# Substitutions in an antibody Fv against a Thermus heavy-metal-associated domain

The target is a heavy-metal-associated domain-containing protein from Thermus.

Target sequence: MNRVLIGIRGEPTPEGMERILKALRDLEGTSQVQATGPAQVLVEYDPQVLTVMDLLRTIREQGFLAGML

Starting Fv, numbered sequentially along each chain: VH: QVQLQQSGPGLVKPSQTLSLTCGISGDSISNRRNEWNWLRQSPSRGLEWLGRTYIKKGPINDYAVSMKSRITINPDTSRNQFSLQLNSVTPEDTAVYYCARWRGRPRGREDTGFDVWGRGTLVTVSS VL: QSVLTQPPSASGTPGQRVTISCSGSSSNIGLDPVNWYQQVPGKPPKLLIYYNNKRPSGVSDRFSGSKSGTSASLAISGLQSEDEADYYCEAGDVNNMAEVFGGGTKLTVL

A model of the two together, with the target as the first chain:
């Protein structure tokens, strides 16, 4: 398992953050997804299943830009 | 079998817009597994990724940082094709231009990379 | 001025093993899988290796890939004359949602 801290560009509303968290939790290969701030998400994932690009694409699909912190 | 057919003019004058089209057969531009890309290749710059489009709820575009001010990629779902427009061209934009499919995996385990390519279109920017 | 660094050329004789290196950074190869492409003159690139070390259907097991840290390597065993081509590495540039390539390596088979 790998862990990454992801910053969301802009400040998402609480509803926006919830969409991001749900989308990431629905991925096969994430084991823990947790908001660690109003624009920060900690993701634990299986690197044999997912890449960091997959995580960022998932957030992008919810309408947000993101990057590693 | 999936094929990409490129079309567009091979000669463009400086300061004008380069415009190319890539037709898709054997797959759908709306296939959520795949992403649709433009790349180019020249002796001086090698192989460069220019941008992509893919469709989820609506079209999503990503562009190379160096190209963002000049580039537009548009999907056309009714014709199953996508286009490249590159504004304000100079002789440094002379290259062979490729369209390519980025094949995703059904369950997100791995991306398969650029697995299908068009034949390439030489575009010369010259007076 | 490619983002990923490859040697511009490599060579070998038939039957030998050749390796081609690809060097990147923590924001690309360090975080994203590496793909490799073979390009015969006059043709578009062809996907050769994906996800660091996996082969598409129809690619010989003489081709193998590996990745360590911010670097990757393509190995070609049992070198044959038809292996003479240009080889490119590619990875995602994670923070820009972009793809970046190596400058290419021209492989000559003597």
């Amino acid at each position: 398992m790998n862990r990454v801290l992801i910053g969301i560009r802009g400040e998402p509303t609480p509803e926006g953050m919830e969409r991001i968290l749900k989308a990431l939790r629905d991925l096969e290969g994430t084991s823990q997804v947790q908001a660690t701030g109003p624009a920060q998400v900690l993701v634990e994932y299986d690197p044999q299943v997912l890449t960091v690009m997959d995580l960022l694409r998932t957030i992008r699909e919810q309408g947000f830009l993101a990057g590693m912190l | 079998q999936v094929q990409l057919q490129q079309s567009g003019p091979g000669l463009v004058k400086p300061s004008q817009t380069l415009s190319l089209t890539c037709g898709i057969s054997g797959d759908s531009i709306s296939n959520r597994r795949n992403e649709w890309n433009w790349l180019r290749q020249s002796p001086s710059r090698g192989l460069e990724w220019l941008g992509r489009t893919y469709i989820k709820k609506g079209p999503i575009n990503d562009y190379a940082v160096s190209m963002k001010s000049r580039i537009t990629i548009n999907p056309d779902t009714s014709r199953n094709q996508f286009s490249l427009q590159l504004n304000s061209v100079t002789p440094e934009d002379t290259a062979v231009y490729y369209c390519a499919r980025w094949r995703g995996r059904p369950r997100g385990r791995e991306d398969t990379g650029f697995d299908v390519w068009g034949r390439g279109t030489l575009v010369t920017v010259s007076s | 001025q490619s983002v990923l660094t490859q040697p511009p050329s490599a060579s070998g004789t038939p039957g030998q093993r050749v390796t081609i290196s690809c060097s990147g950074s923590s924001s690309n190869i360090g975080l994203d899988p590496v793909n490799w492409y073979q390009q015969v003159p006059g043709k578009p690139p062809k996907l050769l290796i994906y996800y660091n070390n996996k082969r598409p259907s129809g690619v010989s097991d003489r081709f193998s890939g590996s990745k360590s840290g911010t670097s990757a390597s393509l190995a070609i065993s049992g070198l044959q004359s038809e292996d003479e081509a240009d080889y490119y590495c590619e990875a995602g540039d994670v923070n820009n949602m972009a793809e970046v390539f190596g400058g290419g390596t021209k492989l000559t088979v003597l």

All structures and binding outcomes here are computed predictions, and none comes from an assay.

## Step 1. What do light-chain M97D and E99W do?

Result: Computed binding goes up sharply, and this design becomes the baseline.

In CDR-L3, M97 lies against the target's helical residues M53, L56 and R57. Aspartate keeps the L56 contact and forms a salt bridge with target R60, which also pairs with heavy-chain E35. Light-chain position 99 trades a salt bridge with target R57 for tryptophan packing against target M53. An aromatic face suits methionine, but either substitution could account for the gain.

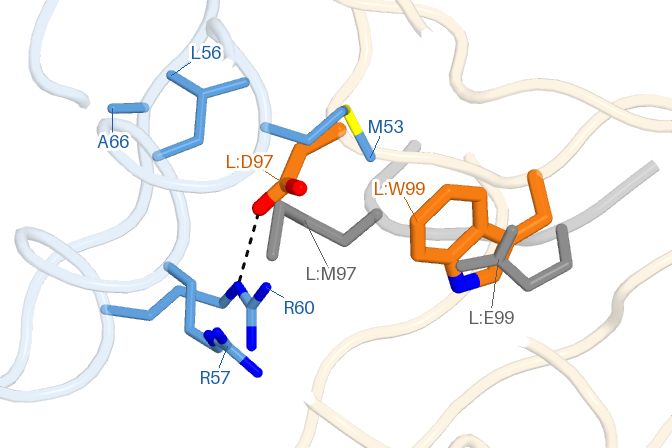
Light-chain M97D and E99W are shown with target M53, L56, R57 and R60, with old side chains gray, new ones orange and target residues blue. Only one of the repeated predictions is pictured each time, with dashes for its possible hydrogen bonds; some don't hold up in repeat predictions, and the text doesn't count them.

## Step 2. How do heavy-chain I60V and G104R fare with light-chain N95S and A98Y?

Result: The variant ranks far lower, so the baseline stays.

Heavy-chain I60 ordinarily rests on target R60 and E61, and light-chain N95 hydrogen-bonds to the backbone of target M68. Heavy-chain G104 and light-chain A98 only graze target R57 and M53, respectively. The variant cannot be placed reliably, so repulsion between the new arginine and target R57 is only a possibility.

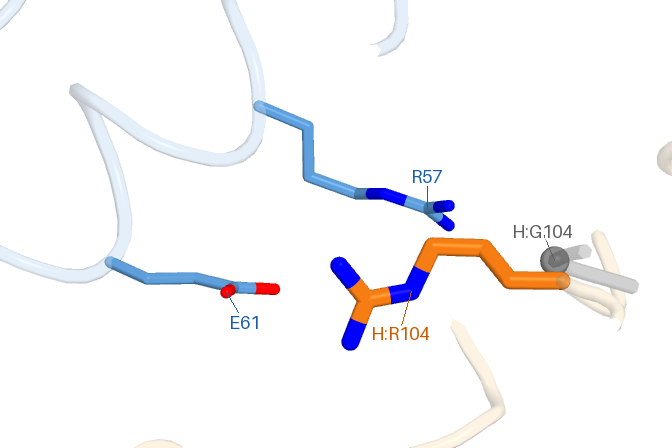
Heavy-chain G104R is overlaid on the baseline's pose near target R57 and E61.

## Step 3. What follows from light-chain D32L and Y51F?

Result: The pair is predicted to be very damaging and is dropped.

Light-chain D32 brushes target T51 and M53, while light-chain Y51 just reaches target P47. Both substitutions remove polar groups, but these faint contacts do not explain so large a loss, and no dependable binding position emerges.

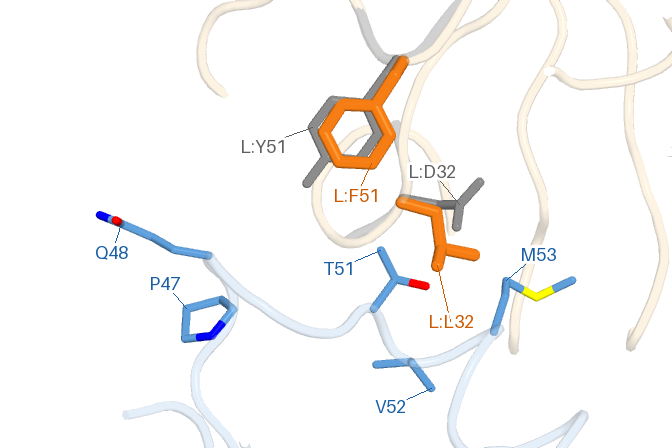
Light-chain D32L and Y51F are overlaid on the baseline's pose beside target P47, T51 and M53.

## Step 4. What happens with light-chain N95S and D97F?

Result: This design is expected to be a stronger binder and becomes the baseline.

Light-chain position 97 gives up its salt bridge, and the new ring spreads across target M53, L56, R57, R60 and L65. Hydrophobic side chains and arginine stems plausibly make this a good site for phenylalanine. Light-chain position 95 exchanges its hydrogen bond to target M68 for a backbone hydrogen bond to target R9, and heavy-chain D111 gains a salt bridge with target R57. Neither substitution is tested alone.

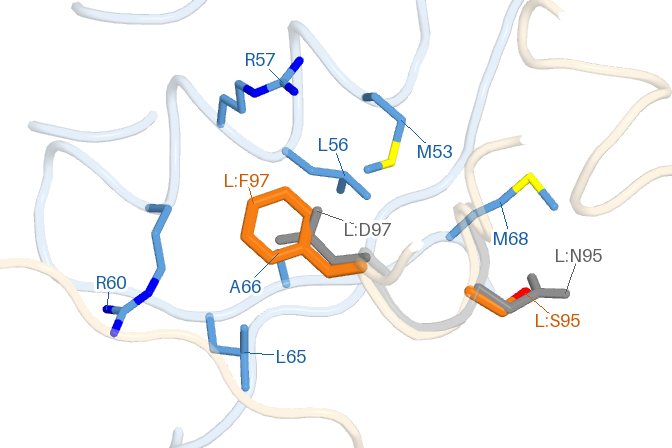
Light-chain D97F and N95S appear with target M53, L56, R57, R60, L65 and M68.

## Step 5. What is the effect of heavy-chain E35D with light-chain D32N?

Result: Computed binding goes down steeply, and the baseline stands.

Heavy-chain E35, in CDR-H1, forms a salt bridge with target R57 that the shorter aspartate may struggle to make. Light-chain D32N removes a charge at the edge of target T51 and M53. The variant's placement is too uncertain to show which matters.

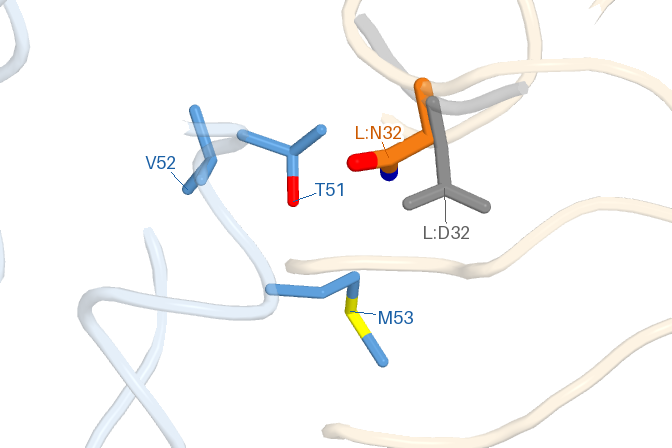
Light-chain D32N is shown near target T51, V52 and M53.

## Step 6. How does the design respond to light-chain D93M and F97V?

Result: It ranks far below the baseline and is set aside.

Of the broad target patch under light-chain F97, valine reaches only L56. Light-chain position 93 skims target M53 both before and after. Lost packing is the likelier cause, although removing the aspartate could also disturb CDR-L3.

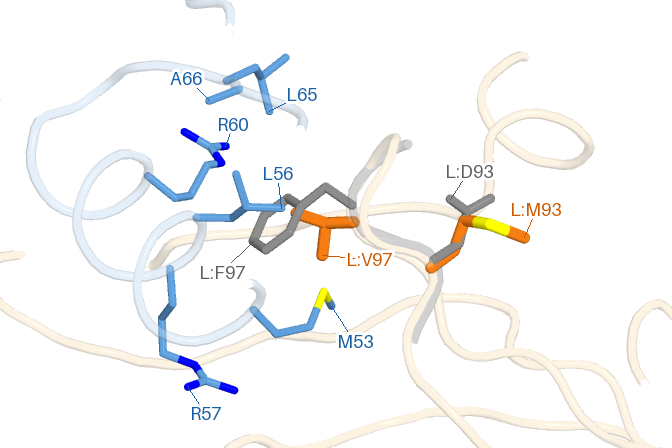
Light-chain F97V and D93M are drawn with target M53, L56, R57, R60 and L65.

## Step 7. What comes of heavy-chain I60W and light-chain W99S?

Result: A much weaker binder is expected, and neither substitution is kept.

In CDR-H2, tryptophan lies on target R60 and E61 as isoleucine does. Light-chain S99, however, loses the contact with target M53. The binder shifts, and heavy-chain D62 pairs with target R57 while heavy-chain D111 lets go of it. Uncovering target M53 and accommodating a bulkier heavy-chain residue may both contribute.

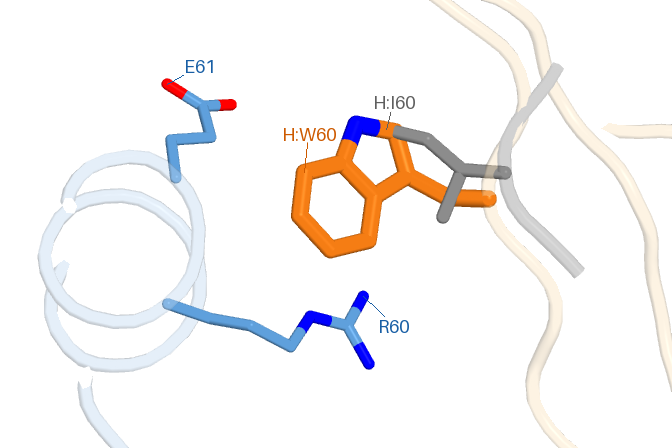
Heavy-chain I60W is shown by target R60 and E61, with the old binder overlaid on the new pose.

## Step 8. What do light-chain P33A and Y51G change?

Result: Together they are predicted to be severely damaging, so the baseline remains.

Light-chain P33, in CDR-L1, sits against target T51, which light-chain Y51 touches lightly from CDR-L2. Smaller, more flexible residues may remove this support and loosen both loops, though no trustworthy model of the complex is available to confirm it.

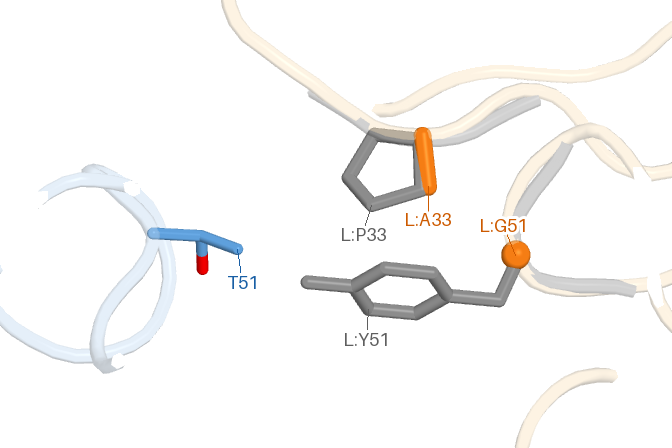
Light-chain P33A and Y51G are superimposed on the baseline's pose at target T51.

## Step 9. How do heavy-chain D111Y and light-chain F97M compare with the baseline?

Result: The variant ranks much lower and is not carried forward.

In CDR-H3, tyrosine loses the aspartate's salt bridge with target R57 and finds no lasting contact. Light-chain M97 still meets target L56, R57 and R60 but misses M53 and L65. The binder moves, breaking the backbone hydrogen bond between light-chain V94 and target M68. Either substitution could be responsible.

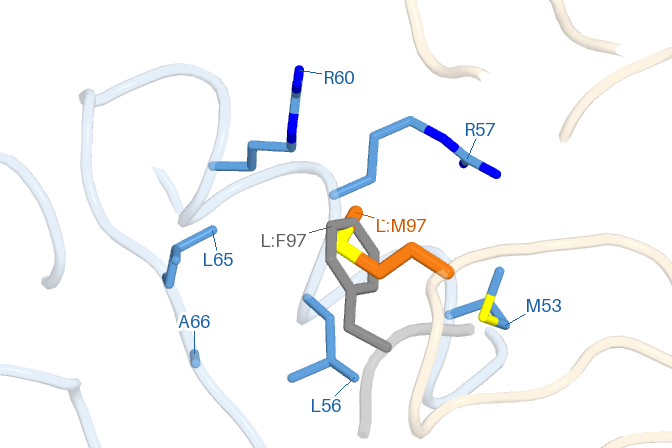
Light-chain F97M appears among target M53, L56, R57, R60 and L65.

## Step 10. What if heavy-chain W102Y is paired with light-chain G92H?

Result: Computed binding falls a long way, leaving the baseline in place.

Heavy-chain position 102 loses its slight contact with target R57. Light-chain H92 reaches target T51 and M53, where glycine has no consistent contact. Yet the binder shifts, and heavy-chain I60, N61 and D62 each lose an interaction with target R60. The added bulk may gain local contact at the expense of the wider fit.

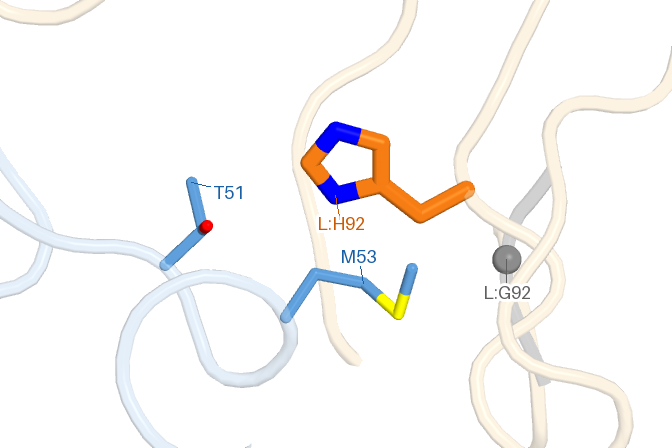
Light-chain G92H is shown beside target T51 and M53.

## Step 11. Where do light-chain P33E and S95R leave the design?

Result: It is expected to be a weaker binder, and the baseline is retained.

Light-chain E33 lies against target T51 just as proline does. Light-chain R95 loses the backbone hydrogen bond to target R9 and only brushes target R9, G67, M68 and L69. These loose contacts may be a poor exchange, and losing proline may also relax CDR-L1.

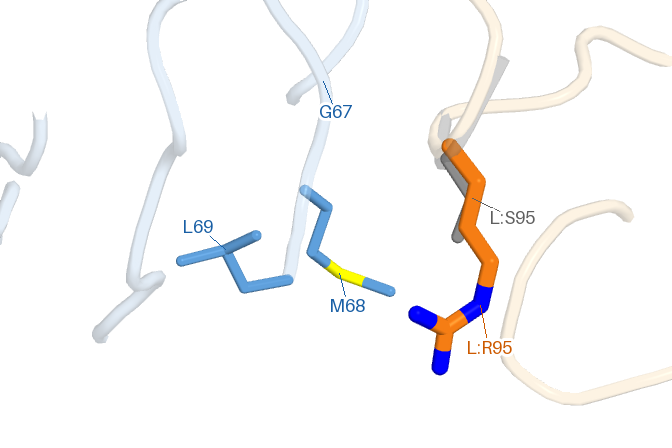
Light-chain S95R is drawn near target G67, M68 and L69.

## Step 12. What do heavy-chain E35Y and light-chain G92Y bring?

Result: The combination is predicted to be highly damaging and is discarded.

Tyrosine cannot reproduce the salt bridge from heavy-chain E35 to target R57. Light-chain G92 has no stable target contact, but a large ring there may crowd the interface. Both explanations are tentative because the variant's binding position is unresolved.

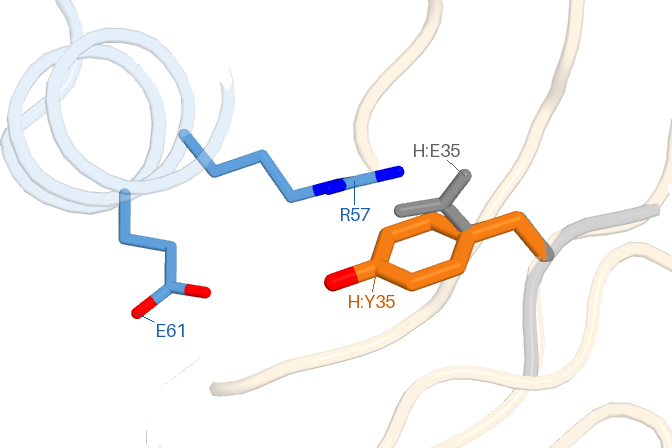
Heavy-chain E35Y is overlaid on the baseline's pose near target R57 and E61.

## Step 13. How do heavy-chain G104Y, R105Y and G108P fare with light-chain L31S?

Result: The set is predicted to be advantageous and becomes the baseline.

In CDR-H3, Y104 covers target M53, D54 and R57, where glycine has no lasting contact. Heavy-chain Y105 replaces a salt bridge to target D54 with a backbone hydrogen bond and lies against target L27, L50 and D54. Heavy-chain position 108 still makes no consistent contact, and light-chain S31 keeps target M68 but releases V52. The aromatic packing plausibly outweighs the loss of salt bridges from heavy-chain E35 and D111 to target R57, though no substitution is isolated.

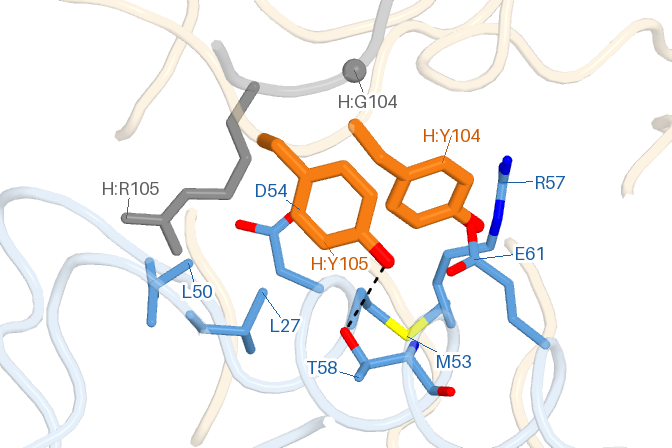
Heavy-chain R105Y and G104Y appear with target L27, L50, M53, D54 and R57, with the old binder overlaid on the new pose.

## Step 14. What happens with heavy-chain E35G and light-chain K54R?

Result: Computed binding goes down sharply, and the baseline holds.

Heavy-chain E35 now only grazes target R57, and glycine loses even that. Neither residue at light-chain position 54 engages the target steadily. Nearby, heavy-chain R32 loses its hydrogen bond to target R57, and heavy-chain I60 and N61 lose interactions with target R60. The effect seems indirect, perhaps because the glutamate supports the surrounding loops.

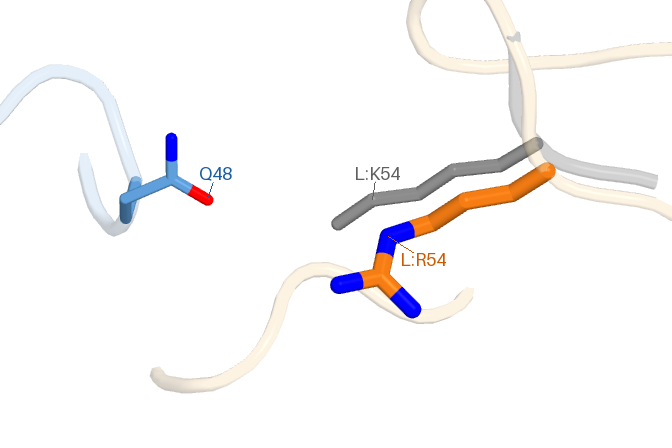
Light-chain K54R is shown with target Q48.

## Step 15. What is the effect of heavy-chain Y104L and light-chain F97L?

Result: The variant is expected to be a far weaker binder and is not kept.

Heavy-chain L104 retains target R57 but loses M53 and D54, and heavy-chain R32 loses its hydrogen bond to target R57. Light-chain L97 touches the same residues as phenylalanine. The contacts point toward position 104, although leucine may also fill the light-chain site less snugly.

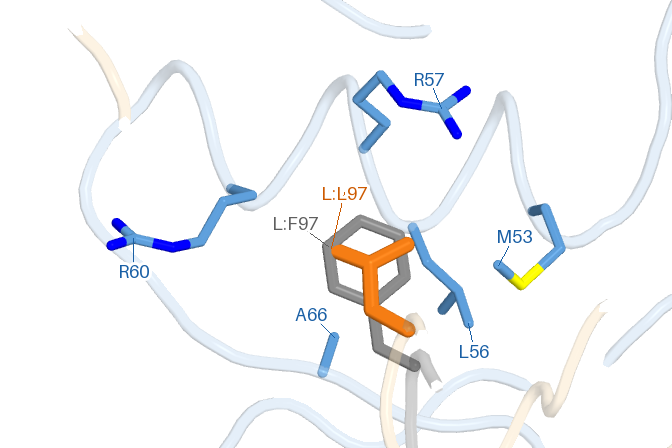
Light-chain F97L is drawn against target M53, L56, R57 and R60.

## Step 16. What follows from heavy-chain Y104H and light-chain G92E?

Result: This pair ranks lower, so the baseline is unchanged.

Like leucine, heavy-chain H104 keeps only target R57. Light-chain E92 presses on target M53, which glycine merely skims, and forms a salt bridge with target R57. Heavy-chain E35 and R107 gain salt bridges with target R57 and E28, respectively. The added charge pairs apparently do not compensate for the lost packing.

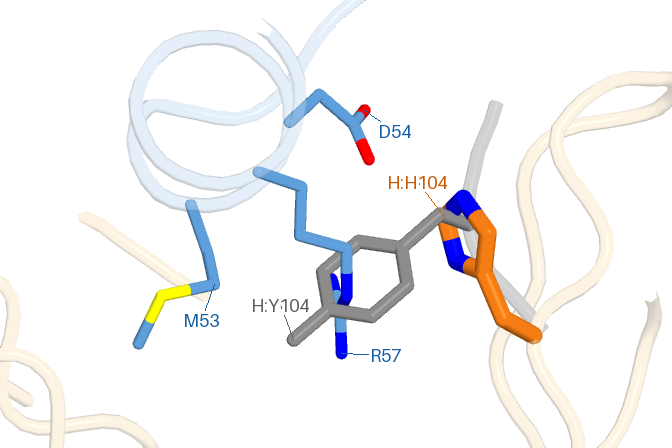
Heavy-chain Y104H appears beside target M53, D54 and R57.

## Step 17. What do heavy-chain K56R and light-chain V94G do?

Result: They are predicted to be tolerated, ranking about level with the baseline, which stays.

In CDR-H2, arginine turns a faint contact with target E61 into packing and a salt bridge. Light-chain G94 loses valine's packing against target V52, M53 and M68 but preserves the backbone hydrogen bond to M68. The gain and loss may cancel, or both may be small.

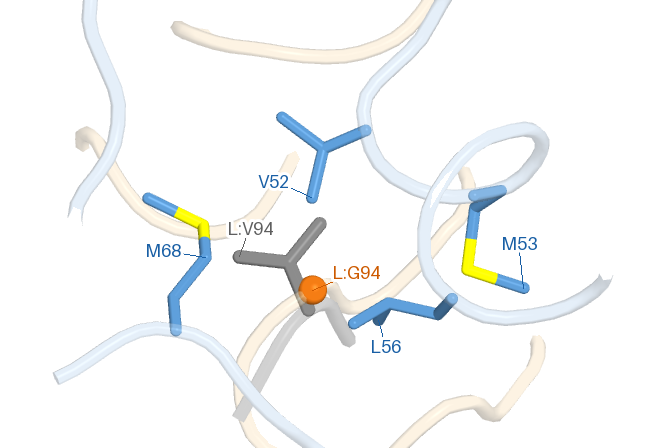
Light-chain V94G is shown with target V52, M53, L56 and M68.

## Which design ranks highest?

The design from step 13 is the best overall and ranks far higher than the start, with a confidently predicted interface. It carries heavy-chain G104Y, R105Y and G108P, and light-chain L31S, N95S, M97F and E99W.

Final Fv: VH: QVQLQQSGPGLVKPSQTLSLTCGISGDSISNRRNEWNWLRQSPSRGLEWLGRTYIKKGPINDYAVSMKSRITINPDTSRNQFSLQLNSVTPEDTAVYYCARWRYYPRPREDTGFDVWGRGTLVTVSS VL: QSVLTQPPSASGTPGQRVTISCSGSSSNIGSDPVNWYQQVPGKPPKLLIYYNNKRPSGVSDRFSGSKSGTSASLAISGLQSEDEADYYCEAGDVSNFAWVFGGGTKLTVL

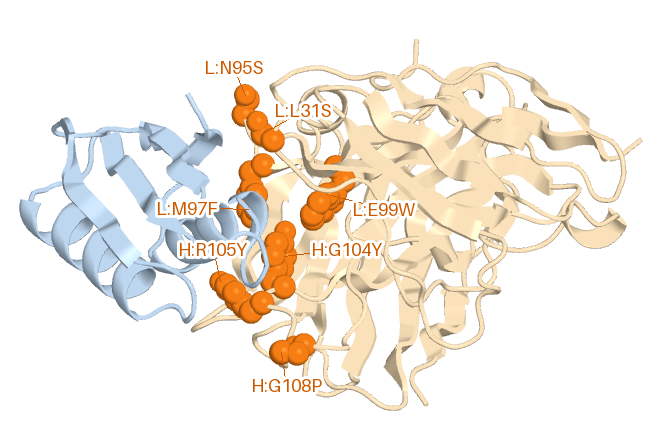
The final complex is shown with the target pale blue, the binder pale orange and side chains that differ from the start as orange spheres.

## What does this target want from a binder?

The predictions favor aromatic side chains over the target helix from M53 to R60. These are phenylalanine at light-chain 97, tryptophan at light-chain 99 and tyrosines at heavy-chain 104 and 105, the last extending to target L27 and L50. Because substitutions come in groups, each preference is an inference.

Around this core, the favored design holds target R60 through a hydrophobic heavy-chain I60, the backbone of N61 and an acidic D62. Light-chain P33 rests on target T51, while the backbones of light-chain V94 and S95 hydrogen-bond to target M68 and R9.

The predictions argue against shrinking the aromatics at light-chain 97 and 99 or heavy-chain 104. Every variant that replaces heavy-chain E35 or light-chain D32, P33, Y51 or G92 also ranks lower, so a residue with little direct contact is not necessarily free to change. Extra salt bridges appear to be no dependable replacement for broad aromatic packing along the helix.